# An antibody Fv against a DUF1840 protein

The target is a DUF1840 domain-containing protein from Burkholderiaceae.

Target sequence: MFTRVIEKEPIMLITFQSTASPDVVMLRDLAQYLLGLVGKRLGERGVIRRDELPGAIGRLEAAISEDVTAQAALEALHRSPGNQRESNHGLSQRAWPFLDMMREARKSDADIIWGL

Starting Fv, numbered sequentially along each chain: VH: EVQLVESGGGLVQPGGSLRLSCAASGLTLSDYQMRWVRQAPGKGLEWVSLITSDGSTGYADSVKGRFIISRHNSKNILYLQMNSLRAEDTAVYFCARADGSGAIGVWGQGTAVTVSA VL: DIQLTQSPSFLSASVGDRVTITCRASQGIRGFLAWYQQKPGRAPKLLIYAAAILQSGVPSRFSGSGSGTVFTLTISSLQPEDFATYYCQQNSKKPGTFGQGTKLEIK

All structures here are computed, and every change in binding reflects a prediction for that variant, not a measurement.

## The CDR-H3 backbone and its light-chain partners

The first step combines heavy Ser101Thr in CDR-H3 with light Gly31Ala in CDR-L1. Both original residues make backbone hydrogen bonds, Ser101 to target Asp111 and Gly31 to target Gln17. The pair makes predicted binding about the same, and the parent sequence stays. Thr101 now packs against Asp111, Ala31 only grazes target Gln17 and Ile113, and light Ala52 and Ile53 lose their packing on target Arg45 and Val47. These small additions seem tolerated, though the contacts do not explain why the losses cost so little.

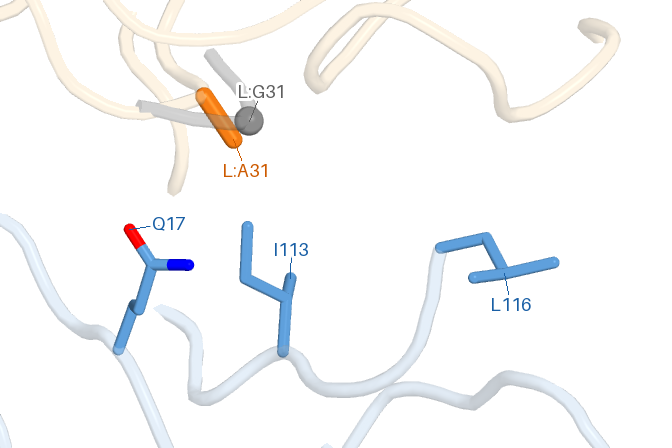
Light Gly31Ala near target Gln17, Ile113 and Leu116, with the old side chain in gray, the new one in orange and the target's residues in blue. These views use one predicted model apiece and draw its polar contacts as dashes; a bond that most other predictions lack is treated as absent in the text.

Next, heavy Ser101Glu alone changes the residue whose backbone bonds to target Asp111. If the binder takes on this edit, its engagement with the target will likely be impaired, so the edit is dropped. Glu101 keeps the backbone bond and packs against Asp111, while light Ile53 loses target Val47. A longer, negative side chain beside an aspartate is probably unwelcome, even with the hydrogen bond intact.

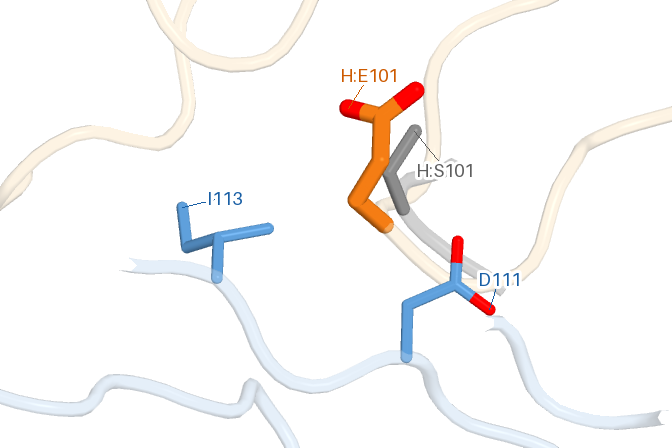
Heavy Ser101Glu beside target Asp111 and Ile113.

The third step joins heavy Gly100Ser, light Gly31Asp and light Ile53Gly. Gly100 forms a backbone-to-backbone hydrogen bond with target Asp111, Gly31 bonds to target Gln17, and Ile53 rests on target Val47. In a word, the prediction is worse, and by a wide margin. The variant has no reliable docked position and is discarded. Replacing glycines can crowd a close backbone approach, and removing isoleucine gives up nonpolar contact, but the blame cannot be divided.

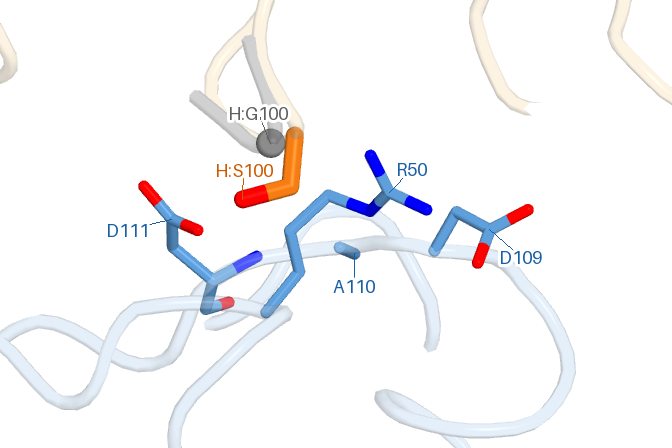
Heavy Gly100Ser laid onto the parent's pose, near target Arg50, Asp109, Ala110 and Asp111.

Heavy Tyr32Leu, heavy Gly100Thr and light Ile53Leu come together in the following step. Tyr32 lies against target Arg50, Gly100 bonds to target Asp111, and Ile53 touches target Val47. The computed result is a large regression from the parent sequence, which is kept. Again no dependable complex emerges. Branched threonine may not fit where glycine sits, and leucine lacks the flat ring that suits an arginine, but neither idea is tested alone.

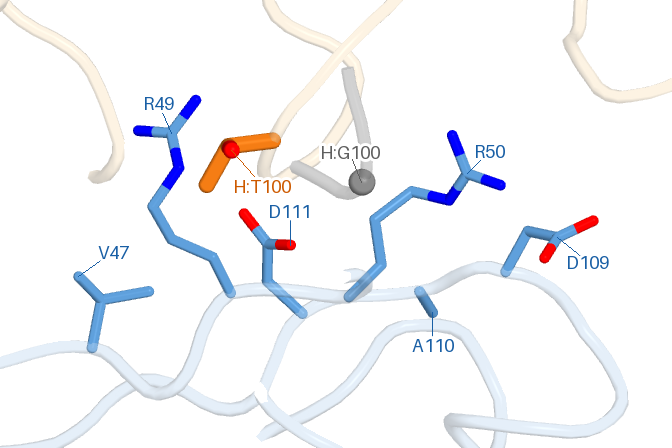
Heavy Gly100Thr overlaid on the parent's pose, with target Val47, Arg49, Arg50 and Asp109 to Asp111.

## CDR-H2 and the light-chain surface

In CDR-H2, heavy Ser53 hydrogen-bonds to target Asp109, and in CDR-L2, light Ala50 packs against target Ile113. In the variant with heavy Ser53Gln and light Ala50Gly, the predicted bond with the target is about as strong as in the parent sequence, which remains in place. Gln53 keeps the hydrogen bond and adds packing on Asp109. Gly50 only brushes target Ile113 and Leu116, while light Ile53 gains contact with Ile113, perhaps making up for the missing methyl group.

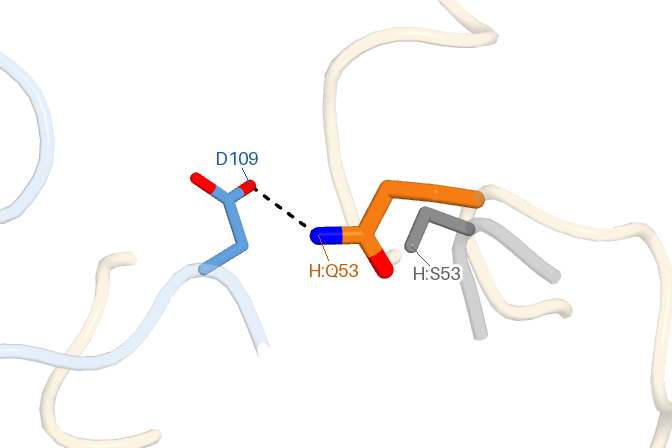
Heavy Ser53Gln next to target Asp109.

The sixth step makes heavy Asp31Leu, light Phe32Leu and light Ala52Glu. Asp31 bonds through its backbone to target Arg50, Phe32 covers target Gln17, Ser18, Thr19 and Ile113, and Ala52 touches target Arg45. Together the edits make predicted binding weaker, and none is kept.

Heavy Leu31 retains its backbone bond, but light Leu32 reaches only Thr19, and Glu52 finds no steady partner. The binder shifts, gaining heavy-chain contacts at target Ser108 and Asp109 while losing the heavy Ser101 bond to Asp111 and the packing of light Arg30 on Gln17. Losing the broad aromatic ring is a plausible cause, though the other edits may contribute.

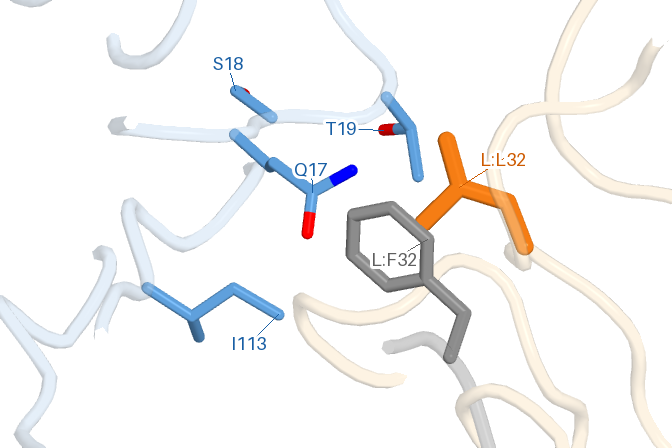
Light Phe32Leu facing target Gln17, Ser18, Thr19 and Ile113.

Light Ile53Leu is now tried alone, at the CDR-L2 position that rests on target Val47. With this edit, engagement with the target will likely be enhanced, and the variant becomes the parent sequence. Leu53 packs against target Arg45 as well as Val47. Leucine is the same size as isoleucine but branches farther from the backbone, which probably suits this stretch better. The result also points to the heavy-chain edits as the trouble in step four.

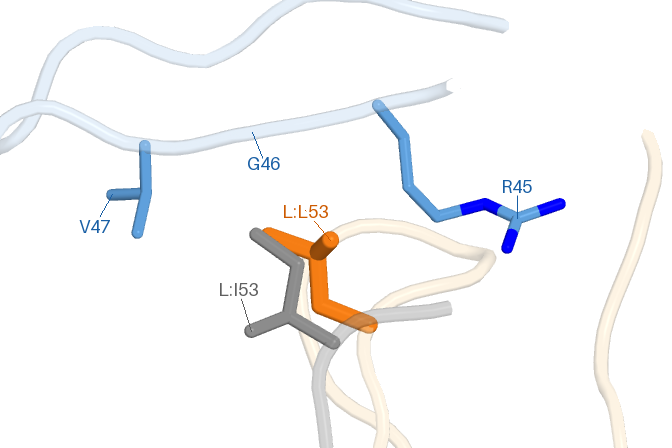
Light Ile53Leu against target Arg45, Gly46 and Val47.

## Around target Asp109 and Asp111

The eighth step introduces heavy Asp99Arg, heavy Gly100Lys and light Leu53Asp. Asp99 sits near the like charge of target Asp111, Gly100 bonds to that residue's backbone, and Leu53 covers target Arg45 and Val47. The predicted verdict is far worse, and the parent sequence stands. No trustworthy pose is found. The new charges look complementary on paper, but lysine may crowd the backbone contact, and aspartate is a poor partner for valine.

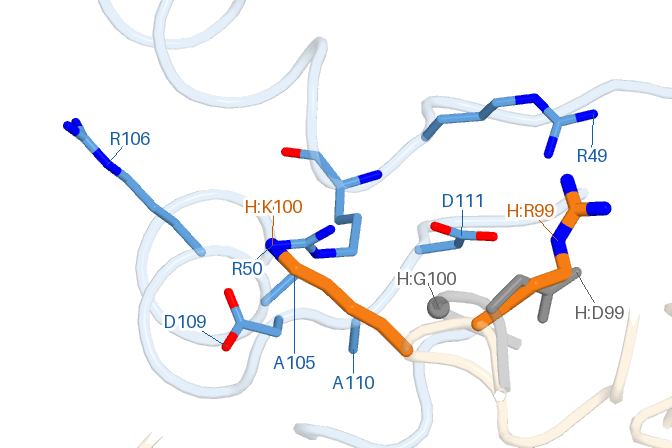
Heavy Gly100Lys and Asp99Arg placed on the parent's pose, near target Arg49, Arg50 and Asp109 to Asp111.

Heavy Ser101Arg then changes only the serine whose backbone bonds to target Asp111. The prediction is a steep regression from the parent sequence, and the edit is rejected. The variant cannot be placed on the target with confidence. Since glutamate also does poorly here while threonine seems tolerated, the likely lesson is that a long side chain fits badly whatever its charge.

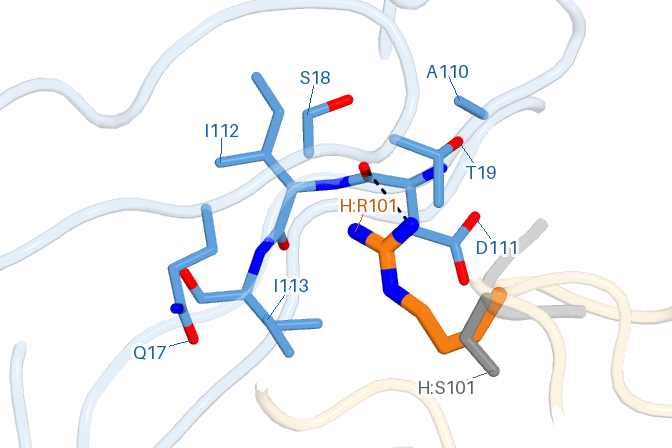
Heavy Ser101Arg with target Gln17 to Thr19 and Ala110 to Ile113.

The tenth step combines heavy Gly100Leu with light Arg30Pro and Phe32Pro. Gly100 holds the backbone of target Asp111. Arg30 packs on target Gln17, bonds to the backbone of Ser18 and Ser21, and forms a salt bridge with Asp23, while Phe32 spans target Gln17 to Thr19 and Ile113. In this variant the modelled bond with the target is far weaker than in the parent sequence, which is retained. There is no credible pose. The prolines remove the main CDR-L1 contact side chains and may distort the loop, so leucine's share is unknown.

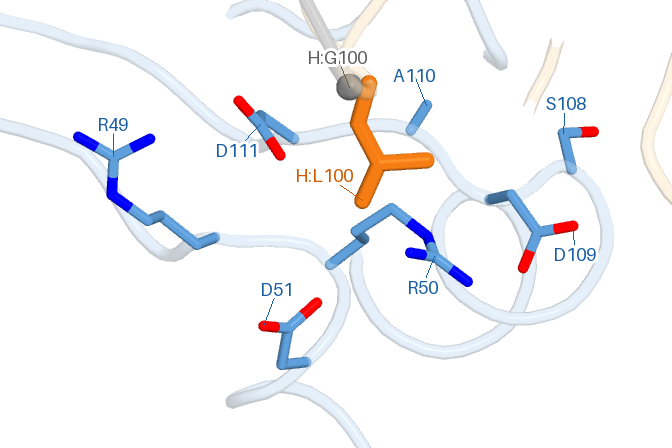
Heavy Gly100Leu superimposed on the parent's pose, near target Arg49 to Asp51 and Ser108 to Asp111.

Heavy Ser53Lys and heavy Ser101Ala next replace the serines that bond to target Asp109 and Asp111, respectively. The pair makes predicted binding much weaker and is set aside. No reliable arrangement remains to inspect. Alanine could still make a backbone bond, so the earlier contacts offer no clear explanation.

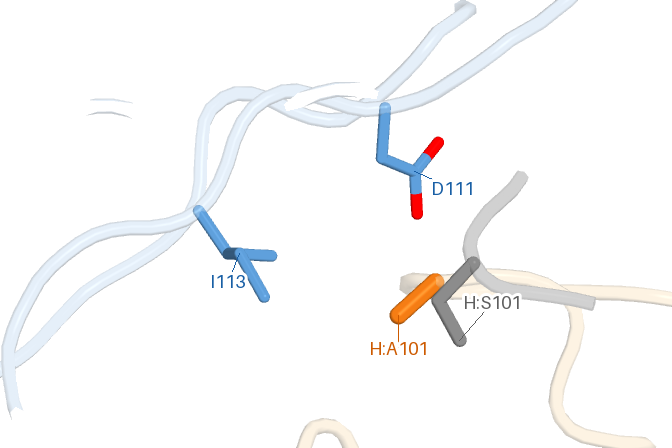
Heavy Ser101Ala near target Asp111 and Ile113.

The twelfth step pairs heavy Ser53Lys with light Ala52Gly. Ser53 bonds to target Asp109, and Ala52 packs against target Arg45. If the binder takes on both, its engagement is expected to be enhanced, and this becomes the parent sequence. Lys53 forms a salt bridge with Asp109, although it also approaches the positive target Arg50, and Gly52 hardly reaches Arg45. The salt bridge may help, but neither edit is isolated.

Because lysine is acceptable here, suspicion for the previous step falls on Ser101Ala. The serine hydroxyl may help shape CDR-H3.

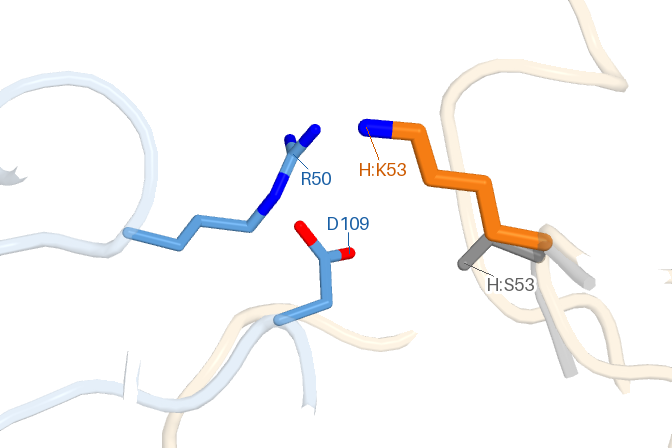
Heavy Ser53Lys with target Arg50 and Asp109.

Heavy Asp99Leu, light Ile29Val and light Gly96Ser follow. Asp99 lies close to the negative target Asp111, while neither light residue has a steady target contact. In a word, the prediction is better, and all three edits enter the parent sequence. Leu99 only skims Asp111, and the new light residues still make no steady contact. Relief of charge repulsion is a reasonable guess, though the light edits could act through loop shape. The gain comes despite losing the heavy Lys53 salt bridge and a hydrogen bond from light Tyr49 to target Arg49, so neither appears essential.

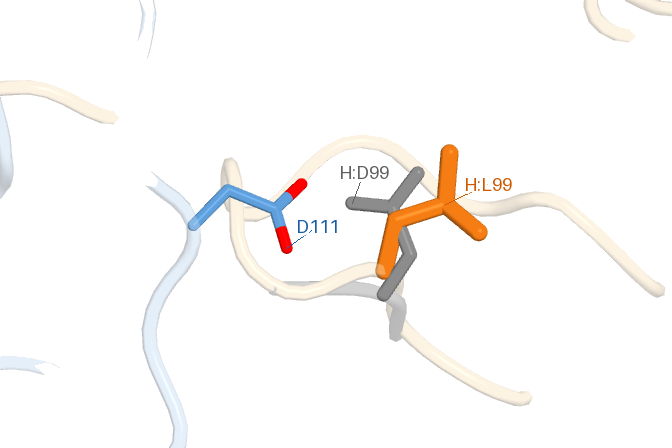
Heavy Asp99Leu beside target Asp111.

## CDR-L2 and the loops near target Arg50

Light Leu53Trp changes the residue that now lies across target Arg45, Gly46 and Val47. The computed outcome is a large regression from the parent sequence, so leucine stays. Trp53 touches the same residues, light Gly52 gains a backbone bond to Arg45, and the heavy Lys53 salt bridge returns. However, light Ser67 in the framework loses its packing on target Leu116. The contacts hardly explain so large a drop, but the bulky ring may disturb how the light chain sits.

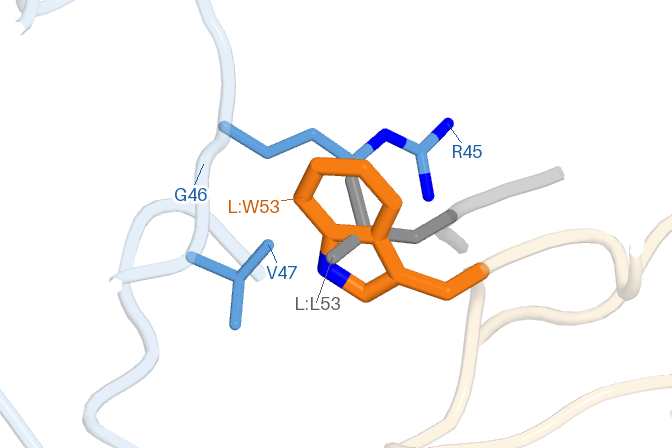
Light Leu53Trp over target Arg45, Gly46 and Val47.

The next step makes heavy Gly100Leu, heavy Ser101Glu and light Gly52Ser. Both heavy residues bond through their backbones to target Asp111, and Gly52 just grazes target Arg45. This variant's predicted bond with the target is much weaker than the parent's, and it is dropped. No convincing pose forms. Glutamate is already unfavorable alone, and leucine beside it may add crowding.

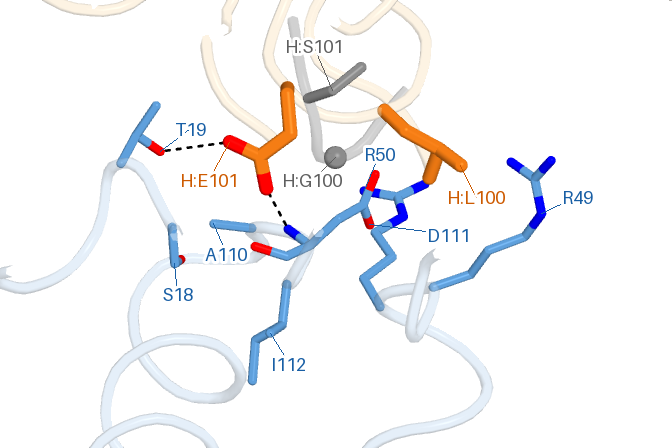
Heavy Gly100Leu and Ser101Glu near target Ser18, Thr19, Arg49, Arg50 and Ala110 to Ile112.

Heavy Tyr32Phe and heavy Gly100Asn alter the ring against target Arg50 and the glycine bonded to target Asp111. These edits make predicted binding far weaker, leaving the parent sequence unchanged. The complex again lacks a reliable pose. Phenylalanine keeps the ring and loses only a hydroxyl, so asparagine is the likelier culprit. Every variant that replaces Gly100 fares this way, although each carries other edits too.

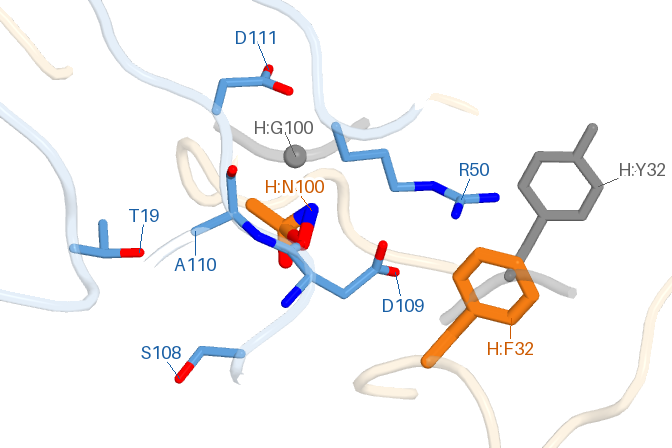
Heavy Gly100Asn and Tyr32Phe with target Thr19, Arg50 and Ser108 to Asp111.

## What the target asks of a binder

The best design comes from step thirteen and carries heavy Ser53Lys and Asp99Leu with light Ile29Val, Ala52Gly, Ile53Leu and Gly96Ser. Its modelled interface is confident, and it is predicted to bind far better than the start.

Its sequence: VH: EVQLVESGGGLVQPGGSLRLSCAASGLTLSDYQMRWVRQAPGKGLEWVSLITKDGSTGYADSVKGRFIISRHNSKNILYLQMNSLRAEDTAVYFCARALGSGAIGVWGQGTAVTVSA VL: DIQLTQSPSFLSASVGDRVTITCRASQGVRGFLAWYQQKPGRAPKLLIYAAGLLQSGVPSRFSGSGSGTVFTLTISSLQPEDFATYYCQQNSKKPSTFGQGTKLEIK

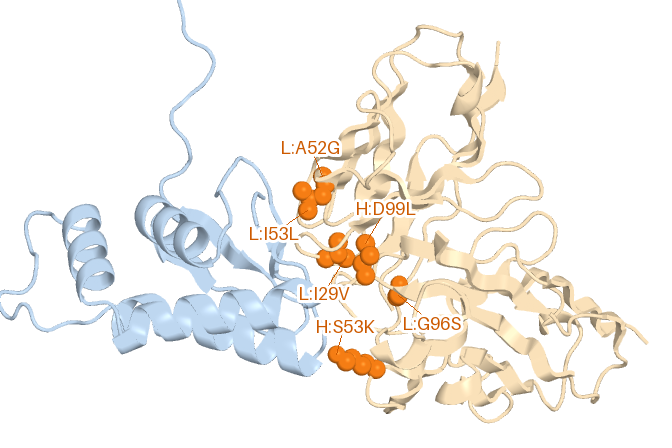
The whole final complex, with the target in pale blue, the binder in pale orange and side chains that differ from the start as orange spheres.

On the heavy chain, the predictions favor Gly100 and a small hydroxyl-bearing residue at 101, presenting backbone to target Asp111. The best design has uncharged leucine at 99 and lysine at 53 against target Asp109, though both arrive with other edits. It keeps the Asp31 backbone and the Tyr32 ring at target Arg50.

On the light chain, they favor a medium aliphatic side chain at 53, leucine above all, across target Arg45 to Val47. They also support keeping positive Arg30 by target Asp23, a small residue at 31 by Gln17, and aromatic Phe32 over Gln17 to Thr19 and Ile113. Small Ala50 and Ser67 complete the contact with target Ile113 and Leu116.

The predictions argue against long charged side chains at heavy 101 and tryptophan at light 53. On evidence from combined edits only, they also discourage replacing heavy Gly100, alanine at heavy 101, and proline at light 30 and 32.